Mutating an antibody Fv against a bacterial 4Fe-4S ferredoxin-type protein

The target is a 4Fe-4S ferredoxin-type domain-containing protein from bacteria.

Target sequence: MKVTVNKDRCKECGLCIHHCPRKAISKCDVLNANGYYPVQVDDEACIACGMCYITCPDGVFHVSGNIEGEVK

Starting Fv, with heavy chain (HC) and light chain (LC) each numbered sequentially: VH: QVQLVQSGAEVKKPGASVKVSCKASGYTFTGYLMHWVRQAPGQGLEWVGWILPAIGRTFYAQKFRGRVTMTRDTSISTAYMELSRLRSDDTAVYYCARESGRPGNSDFDYWGRGTLVTVSS VL: QAVLTQPPSVSGAPGQRVTISCTGSSSLVKVSNPIHWYQQLPGTAPKLLIYGNDERPSGVPDRFSGSKSGTSASLAITGLQAEDEADYYCQSDLSDKRSSVFGGGTQLTVL

Predicted complex (target, then binder):
Amino acid sequence: MKVTVNKDRCKECGLCIHHCPRKAISKCDVLNANGYYPVQVDDEACIACGMCYITCPDGVFHVSGNIEGEVK
Amino acid sequence: QVQLVQSGAEVKKPGASVKVSCKASGYTFTGYLMHWVRQAPGQGLEWVGWILPAIGRTFYAQKFRGRVTMTRDTSISTAYMELSRLRSDDTAVYYCARESGRPGNSDFDYWGRGTLVTVSS
Amino acid sequence: QAVLTQPPSVSGAPGQRVTISCTGSSSLVKVSNPIHWYQQLPGTAPKLLIYGNDERPSGVPDRFSGSKSGTSASLAITGLQAEDEADYYCQSDLSDKRSSVFGGGTQLTVL
Repeated sequence: MKVTVNKDRCKECGLCIHHCPRKAISKCDVLNANGYYPVQVDDEACIACGMCYITCPDGVFHVSGNIEGEVK
Repeated sequence: QVQLVQSGAEVKKPGASVKVSCKASGYTFTGYLMHWVRQAPGQGLEWVGWILPAIGRTFYAQKFRGRVTMTRDTSISTAYMELSRLRSDDTAVYYCARESGRPGNSDFDYWGRGTLVTVSS
Repeated sequence: QAVLTQPPSVSGAPGQRVTISCTGSSSLVKVSNPIHWYQQLPGTAPKLLIYGNDERPSGVPDRFSGSKSGTSASLAITGLQAEDEADYYCQSDLSDKRSSVFGGGTQLTVL
């Protein structure tokens, strides 16, 4: 997987869902340890662009891979 | 009414660089991937790469890595593609194309009219 | 070595049905990756014709249809008209989920 999710950090802010250019992010239907419905990533749709990592205020995402270009 | 307006035709000598622009209007520029696709005369479509304008992230086809740079200026909703160390087989029409963002799909729903780049000695 | 293989040309008479195939390399194109189709009229930019294997965007006549089985896709054109004379390209993602690829294109001639 190119993007991994720390579900217990997720607080359901919805920013990653809103900004994902491939709409690869949705909510799970199982609560995390802190009582939130965390997000999950559709690996088939995800392009590992890093938008979710940059926009998430709670450090939920880790993006790996060697992608040319720049962030910012 | 989405529009992608590209810069005009360019004539370059081998070894030079070219920078093509694509100005977007009619939609939220930062919310969609922008692709670049080229077409040599009489040939098929060849994918060059994409940029995500919100954050400037890029991904290039292997053939172009090291020679292509994609950038954007979000204040004027414009994407750019620069190709360096040009050679005659880089002669092509260069298109920008927006990825639709439809769930589960990666189709290109709007295209610029293309920018002819001619590389000749 | 072609990732998406299309016949180089097809032809048909006005009113007839033609099909254009697009076959993906099983090692480079996943079965789950949708196939999209583009029409390129002479001297113009490509135009999206079919997305998601079989969906028509607004403004595309219903005589254009798409289908897919495994990594093989087909574009069908019924009621063939002179204005359908164009090049047709299929497109999909590669297995790396970040790269895109076009088929080599099919030149449709209306006799």

Every structure and binding effect described here is a computational prediction, not a measurement.

1. HC I55V is worth a look, because it is predicted to impair binding to the target. In CDR-H2, isoleucine rests against target M51 and I54, both in a helix. Valine reaches the same residues with one carbon fewer, so it probably fills this hydrophobic patch less well. Elsewhere, LC D93 loses its salt bridge to target R22, while the LC K97 backbone gains a hydrogen bond to that arginine. The starting design remains the parent, on which the next mutations are made.

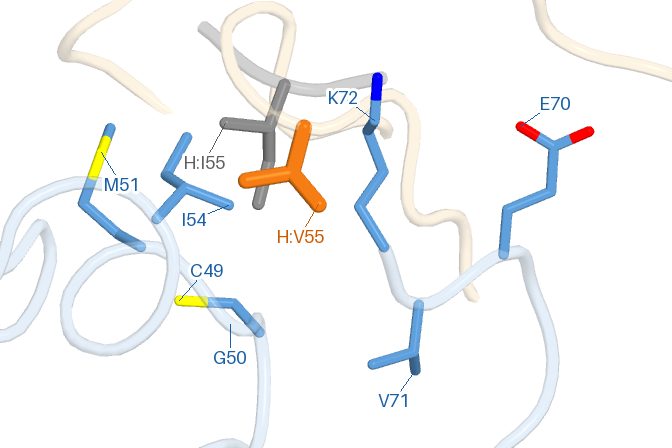
HC I55V, with the old side chain in gray, the new one in orange, and target residues including M51 and I54 in blue. Throughout, dashed lines are the polar contacts of just the one model drawn; only those that persist from model to model count as bonds in the text.

2. Predicted binding after HC N105T + LC D93E is about unchanged. Asparagine and threonine at HC 105, in CDR-H3, both only graze target R22. In CDR-L3, glutamate preserves the charge of LC D93 and its salt bridge to the same arginine. LC K97 gains a salt bridge to target E44, and LC R98 a hydrogen bond to the target I47 backbone, without evident benefit. Neither mutation is kept.

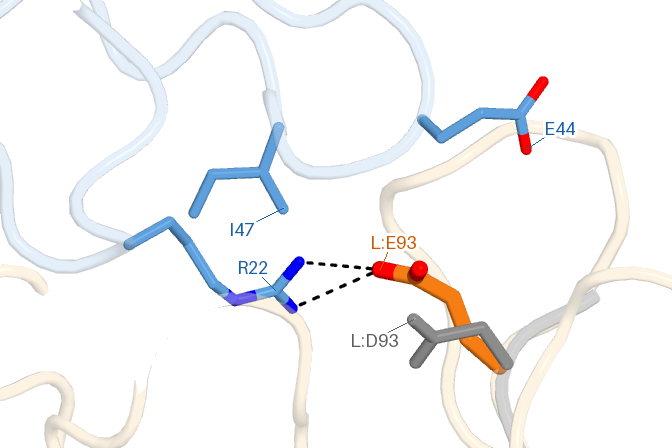
LC D93E beside target R22, E44 and I47.

3. The modeling suggests that HC G31V + HC L33E + HC F59L greatly loosens binding relative to the parent. The variant cannot be placed on the target with confidence, so only the old contacts offer clues. HC G31 and HC F59 merely brush target P21 and E68, respectively, whereas HC L33 in CDR-H1 lies against target I47. A charge beside that hydrophobic side chain is a plausible cost, though this step does not isolate it. The parent stays.

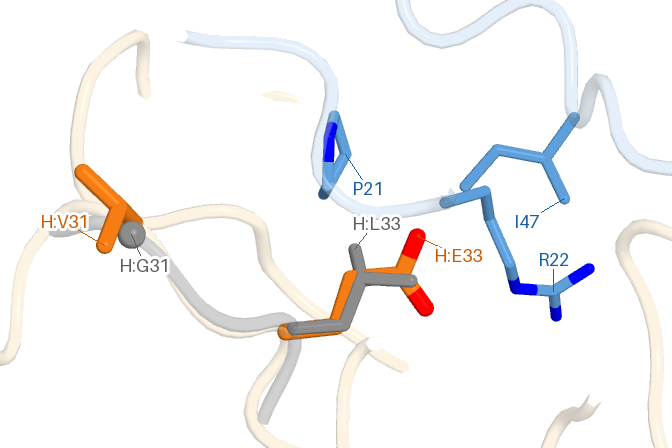
HC G31V and HC L33E near target P21, R22 and I47, with the variant overlaid on the parent's pose.

4. HC W50Y + HC S106L + LC N33R deserves a look, because it is predicted to impair binding severely. No reliable complex emerges. In the parent, HC W50 in CDR-H2 covers target I47 and C49, while HC S106 and LC N33 hardly reach target R22 and E44. Tyrosine may be too small to replace the broad tryptophan ring, or the two enlarged side chains may crowd their loops. All three mutations are dropped.

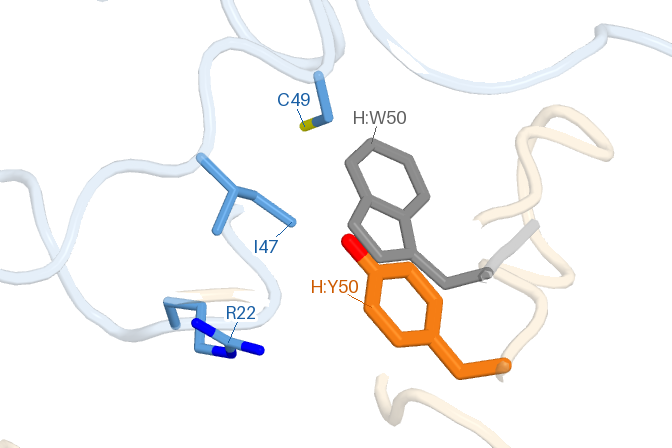
HC W50Y with target R22, I47 and C49.

5. Computed binding after HC I55S + HC G101W + LC K97Y is sharply reduced. The variant's placement is uncertain, and each mutation alters a residue that had a job. HC I55 meets target M51 and I54, the HC G101 backbone hydrogen-bonds to target K23, and LC K97 leans on target E44. Lost hydrophobic surface, new bulk in CDR-H3 and a missing positive charge could each contribute. The parent is retained.

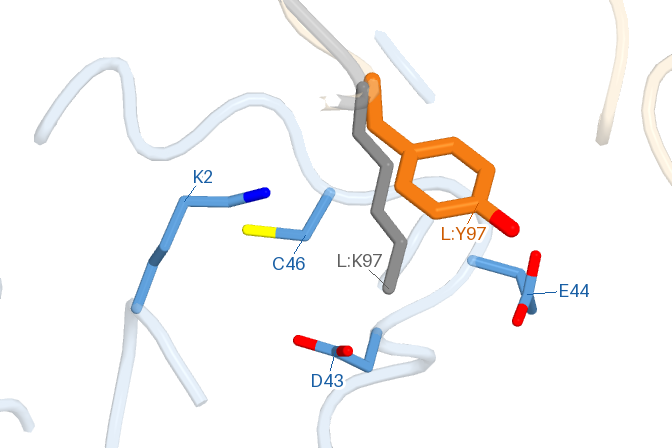
LC K97Y near target K2, D43, E44 and C46, with the variant superimposed on the parent's pose.

6. The modeled complex suggests that HC R57N + LC R98Q tightens binding relative to the parent. HC R57 in CDR-H2 lies along target C49, I67 and V71, whereas the shorter asparagine hydrogen-bonds to the target C49 backbone. In CDR-L3, LC R98 rests on target I47, whereas glutamine bonds to that residue's backbone and touches target K2. HC L33 now also reaches target P21, and HC I55 target G50, although LC K30 loses its salt bridge to target E44. Neutral amides seem to suit this exposed backbone, perhaps letting the Fv settle closer. Neither mutation can be credited alone, and both pass into the new parent.

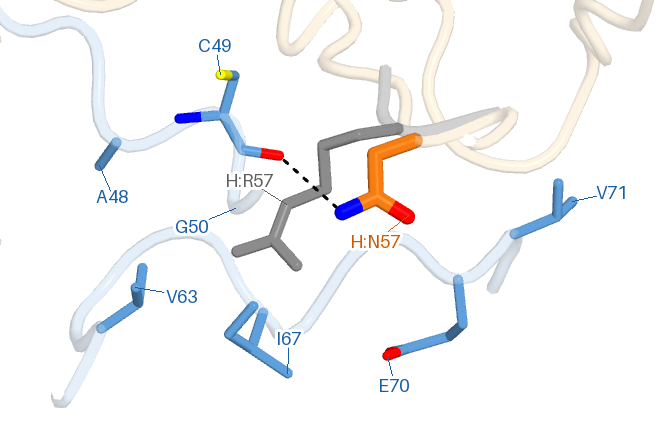
HC R57N among target residues including C49, G50, I67 and V71.

7. HC L52V + LC K97Y merits attention, because it is expected to impair binding greatly. HC L52 in CDR-H2 spans target P21, C49 and M51, but valine reaches only C49. LC K97 in CDR-L3 holds target E44 through packing, a salt bridge and a hydrogen bond to its backbone, all of which tyrosine gives up to lie against target K2. Either loss could matter, and added contact between LC Q98 and target I47 does not compensate. The step 6 design remains the parent.

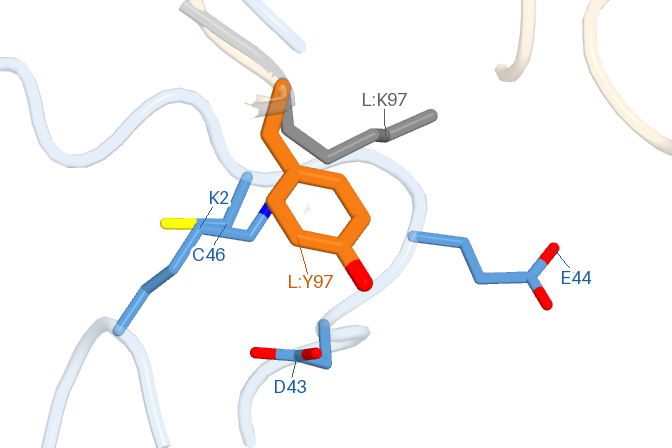
LC K97Y with target K2, D43, E44 and C46.

8. Predicted binding after HC N57R + LC D93E + LC Q98R is reduced. Both arginines return and find hydrogen bonds to target backbone, HC R57 at C49 and LC R98 at N66. Salt bridges form from LC E93 to target R22 and from LC K30 to target E44. However, HC L33 leaves target P21, HC I55 leaves target G50, and LC S32 loses its hydrogen bond to target E44. The fit obtained with the amides appears to be worth more than the added charge pairs, and the parent stands.

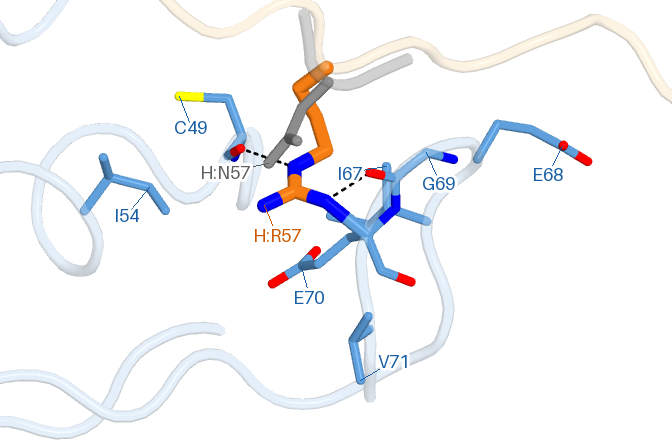
HC N57R with target residues including C49, I54 and I67.

9. The modeled complex suggests that LC D93L + LC Q98R loosens binding considerably. Leucine at LC 93, like aspartate, only skims target R22, but puts a nonpolar group near its charge. Arginine at LC 98 contacts target M1 and I47 without glutamine's bond to the backbone. Contacts also disappear between HC L33 and target P21, HC W50 and target C49, and LC S32 and target E44, while the LC K97 backbone gains a bond to target R22. Changes in CDR-L3 thus seem able to unsettle heavy-chain packing. Neither is kept.

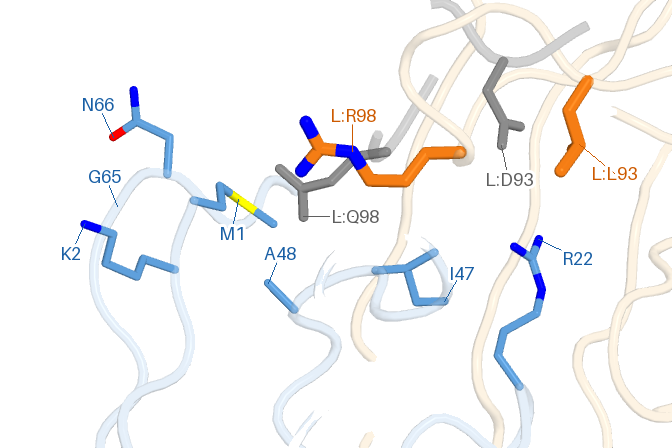
LC Q98R and LC D93L with target residues including M1, K2, R22 and I47.

10. HC G31R + HC P103Y is worth examining, because it is predicted to impair binding. In CDR-H1, where glycine hardly meets target P21, arginine extends to target H18 and hydrogen-bonds to it. In CDR-H3, tyrosine abandons proline's packing against target K23 and only grazes target R22. The HC G101 backbone also lets go of target K23, although HC G104 gains a backbone bond with target R22 and LC Q98 adds contact with target I47. Releasing target K23 may outweigh these gains. The parent is unchanged.

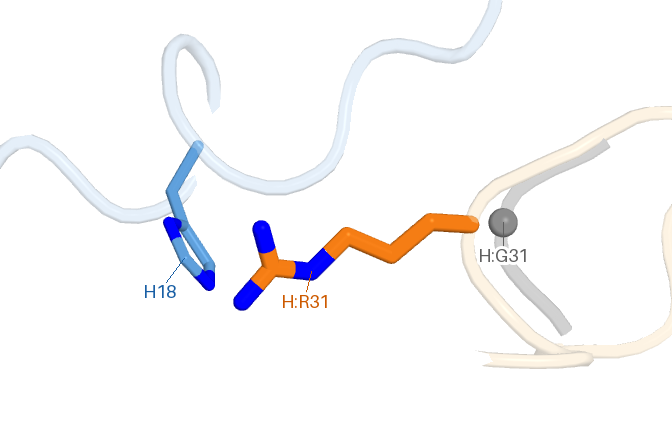
HC G31R beside target H18.

11. Computed binding after HC N105T + LC S32G + LC Q98R is reduced. HC 105 stays at the fringe of target R22. Glycine at LC 32, in CDR-L1, removes serine's hydrogen bond to target E44, though LC K30 regains its salt bridge there. LC R98 bonds to the backbone of target I47, S64 and N66, but brings its positive charge close to target K2. That repulsion and the missing hydroxyl are both plausible costs. LC Q98R also accompanies the declines in steps 8 and 9, but is not isolated in any of them. Nothing is carried forward.

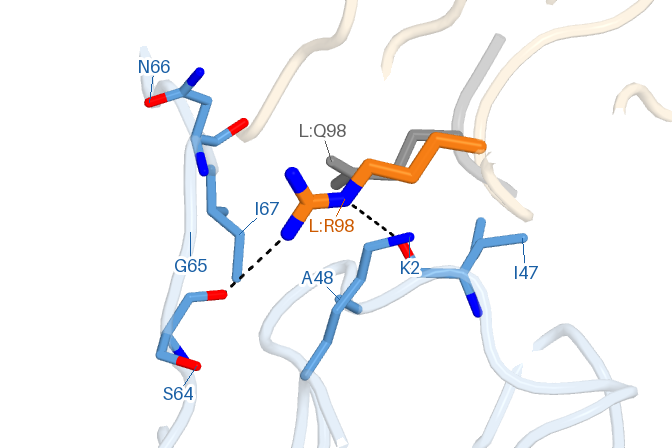
LC Q98R with target residues including K2, I47, S64 and N66.

12. The modeling suggests that HC E99R loosens binding drastically relative to the parent. HC E99 in CDR-H3 lies against target R22 and forms a salt bridge with it. With arginine in its place, no dependable bound arrangement is found. This mutation is tested alone, and the likely explanation is that it turns attraction into repulsion while adding bulk. The parent keeps its glutamate.

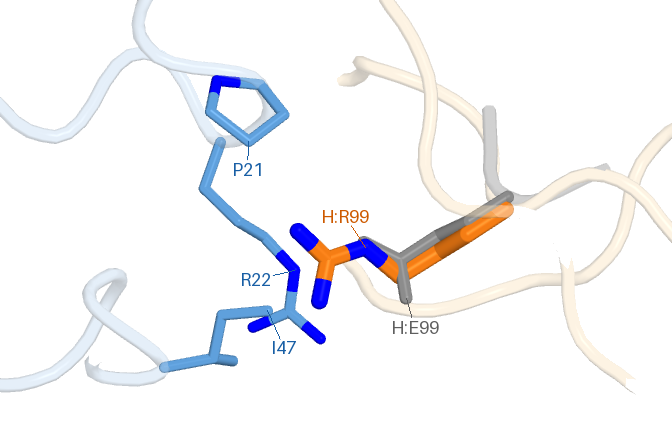
HC E99R near target P21, R22 and I47, with the variant overlaid on the parent's pose.

13. HC I55N + LC D93G deserves attention, because it is expected to impair binding severely. The complex is too uncertain for new contacts to be read. In the parent, HC I55 covers target G50, M51 and I54, while LC D93 has only marginal contact with target R22. Polar asparagine probably suits the hydrophobic patch poorly, in line with steps 1 and 5, although glycine could also disturb CDR-L3. Both mutations are discarded.

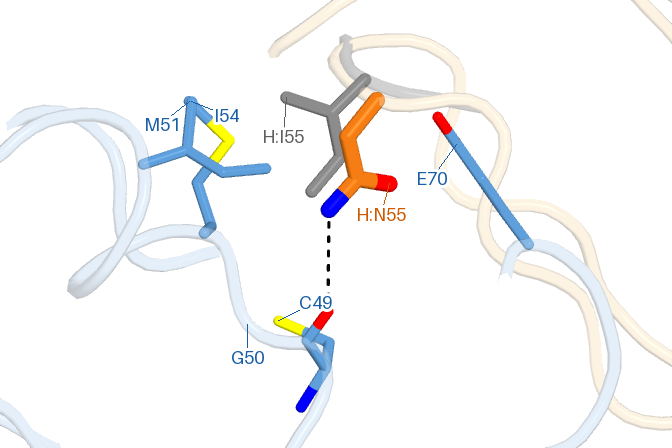
HC I55N with target residues including G50, M51 and I54.

14. Predicted binding after HC N105G is improved. Asparagine scarcely touches target R22, but with glycine here the CDR-H3 backbone hydrogen-bonds to it, and neighboring HC G104 adds a backbone-to-backbone bond with the same residue. A salt bridge also appears between HC R72 and target E70. Glycine permits backbone angles that other residues disfavor, which may let the loop turn toward the target in a way threonine does not in steps 2 and 11. This variant becomes the parent.

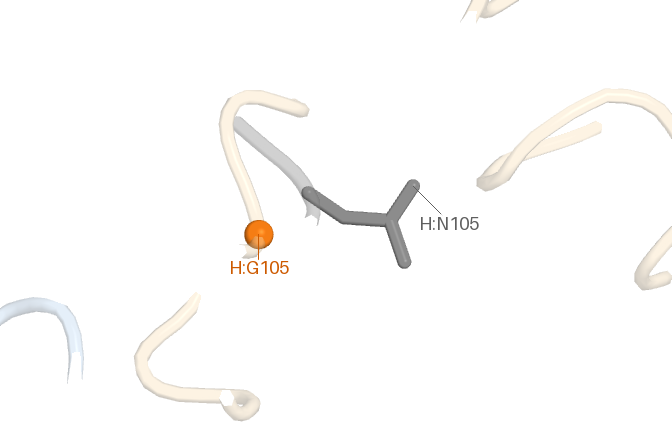
HC N105G, with no target residue close enough to be drawn.

15. The modeled complex suggests that HC G105D loosens binding relative to the new parent. An acid near target R22 might seem a natural match, yet aspartate barely reaches it, and the backbone hydrogen bonds from HC 104 and HC 105 disappear. This supports the inference that loop shape matters more than charge at this position. Glycine stays.

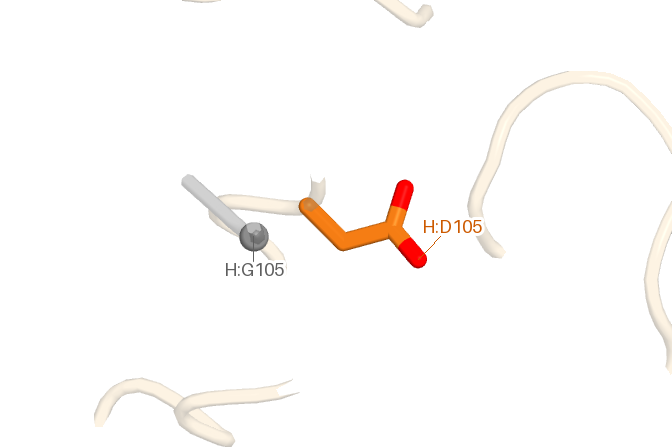
HC G105D, with no target residue near enough to appear.

16. HC L33I + LC N33S + LC S100A is worth a look, because it is predicted to improve binding. Isoleucine at HC 33 meets target P21 and I47, just as leucine does. LC 33 in CDR-L1 and LC 100 in CDR-L3 make no lasting target contact before or after. Salt bridges are lost from HC R72 to target E70 and from LC D93 to target R22, the latter a pairing that comes and goes between models. The contacts do not explain the gain, and no single mutation can claim it. All three are kept.

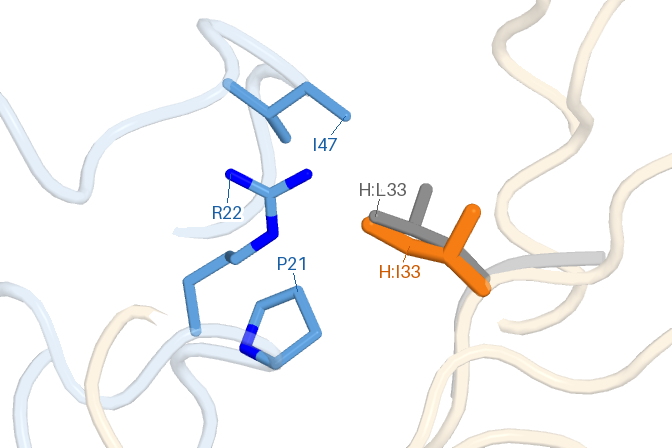
HC L33I with target P21, R22 and I47.

The best design overall comes from step 16 and carries HC L33I + HC R57N + HC N105G + LC N33S + LC R98Q + LC S100A. It is predicted to bind far better than the starting Fv, and its interface is modeled with confidence.

Final sequence: VH: QVQLVQSGAEVKKPGASVKVSCKASGYTFTGYIMHWVRQAPGQGLEWVGWILPAIGNTFYAQKFRGRVTMTRDTSISTAYMELSRLRSDDTAVYYCARESGRPGGSDFDYWGRGTLVTVSS VL: QAVLTQPPSVSGAPGQRVTISCTGSSSLVKVSSPIHWYQQLPGTAPKLLIYGNDERPSGVPDRFSGSKSGTSASLAITGLQAEDEADYYCQSDLSDKQSAVFGGGTQLTVL

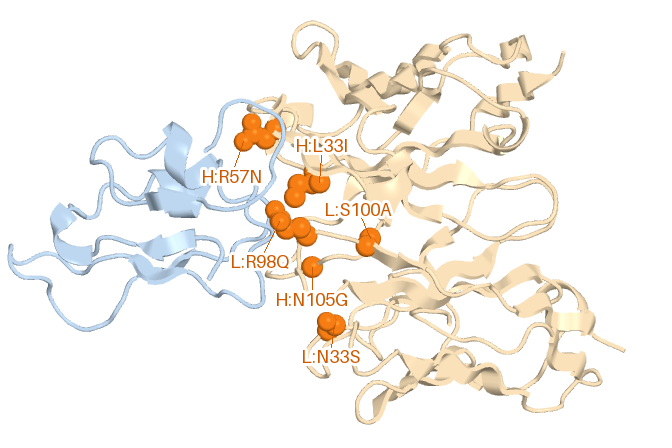
The whole final complex, with the target in pale blue, the Fv in pale orange, and side chains that differ from the start as orange spheres.

Against this target, the predictions favor a hydrophobic center: isoleucine or leucine at HC 33, with HC W50, HC L52 and HC I55, together covering target P21, I47, C49, M51 and I54. Beside it, they favor neutral amides at HC 57 and LC 98, which bond to the backbone of target C49 and I47. In CDR-H3, they favor an acid at HC 99 and glycines at HC 104 and HC 105 for target R22, with HC G101 and HC P103 holding target K23. Target E44 is best met by the hydroxyl of LC S32 and the positive charge of LC K97.

The predictions argue most directly against shortening HC I55, reversing the charge of HC E99, or replacing HC G105 with asparagine or aspartate. Combined mutations also caution against smaller or polar residues in the hydrophobic center, arginine at HC 57 or LC 98, and aromatics at HC 101, HC 103 or LC 97. Extra salt bridges from LC 30 or LC 93 are a poor guide to predicted affinity, which seems to depend more on close hydrophobic fit and well-placed backbone hydrogen bonds.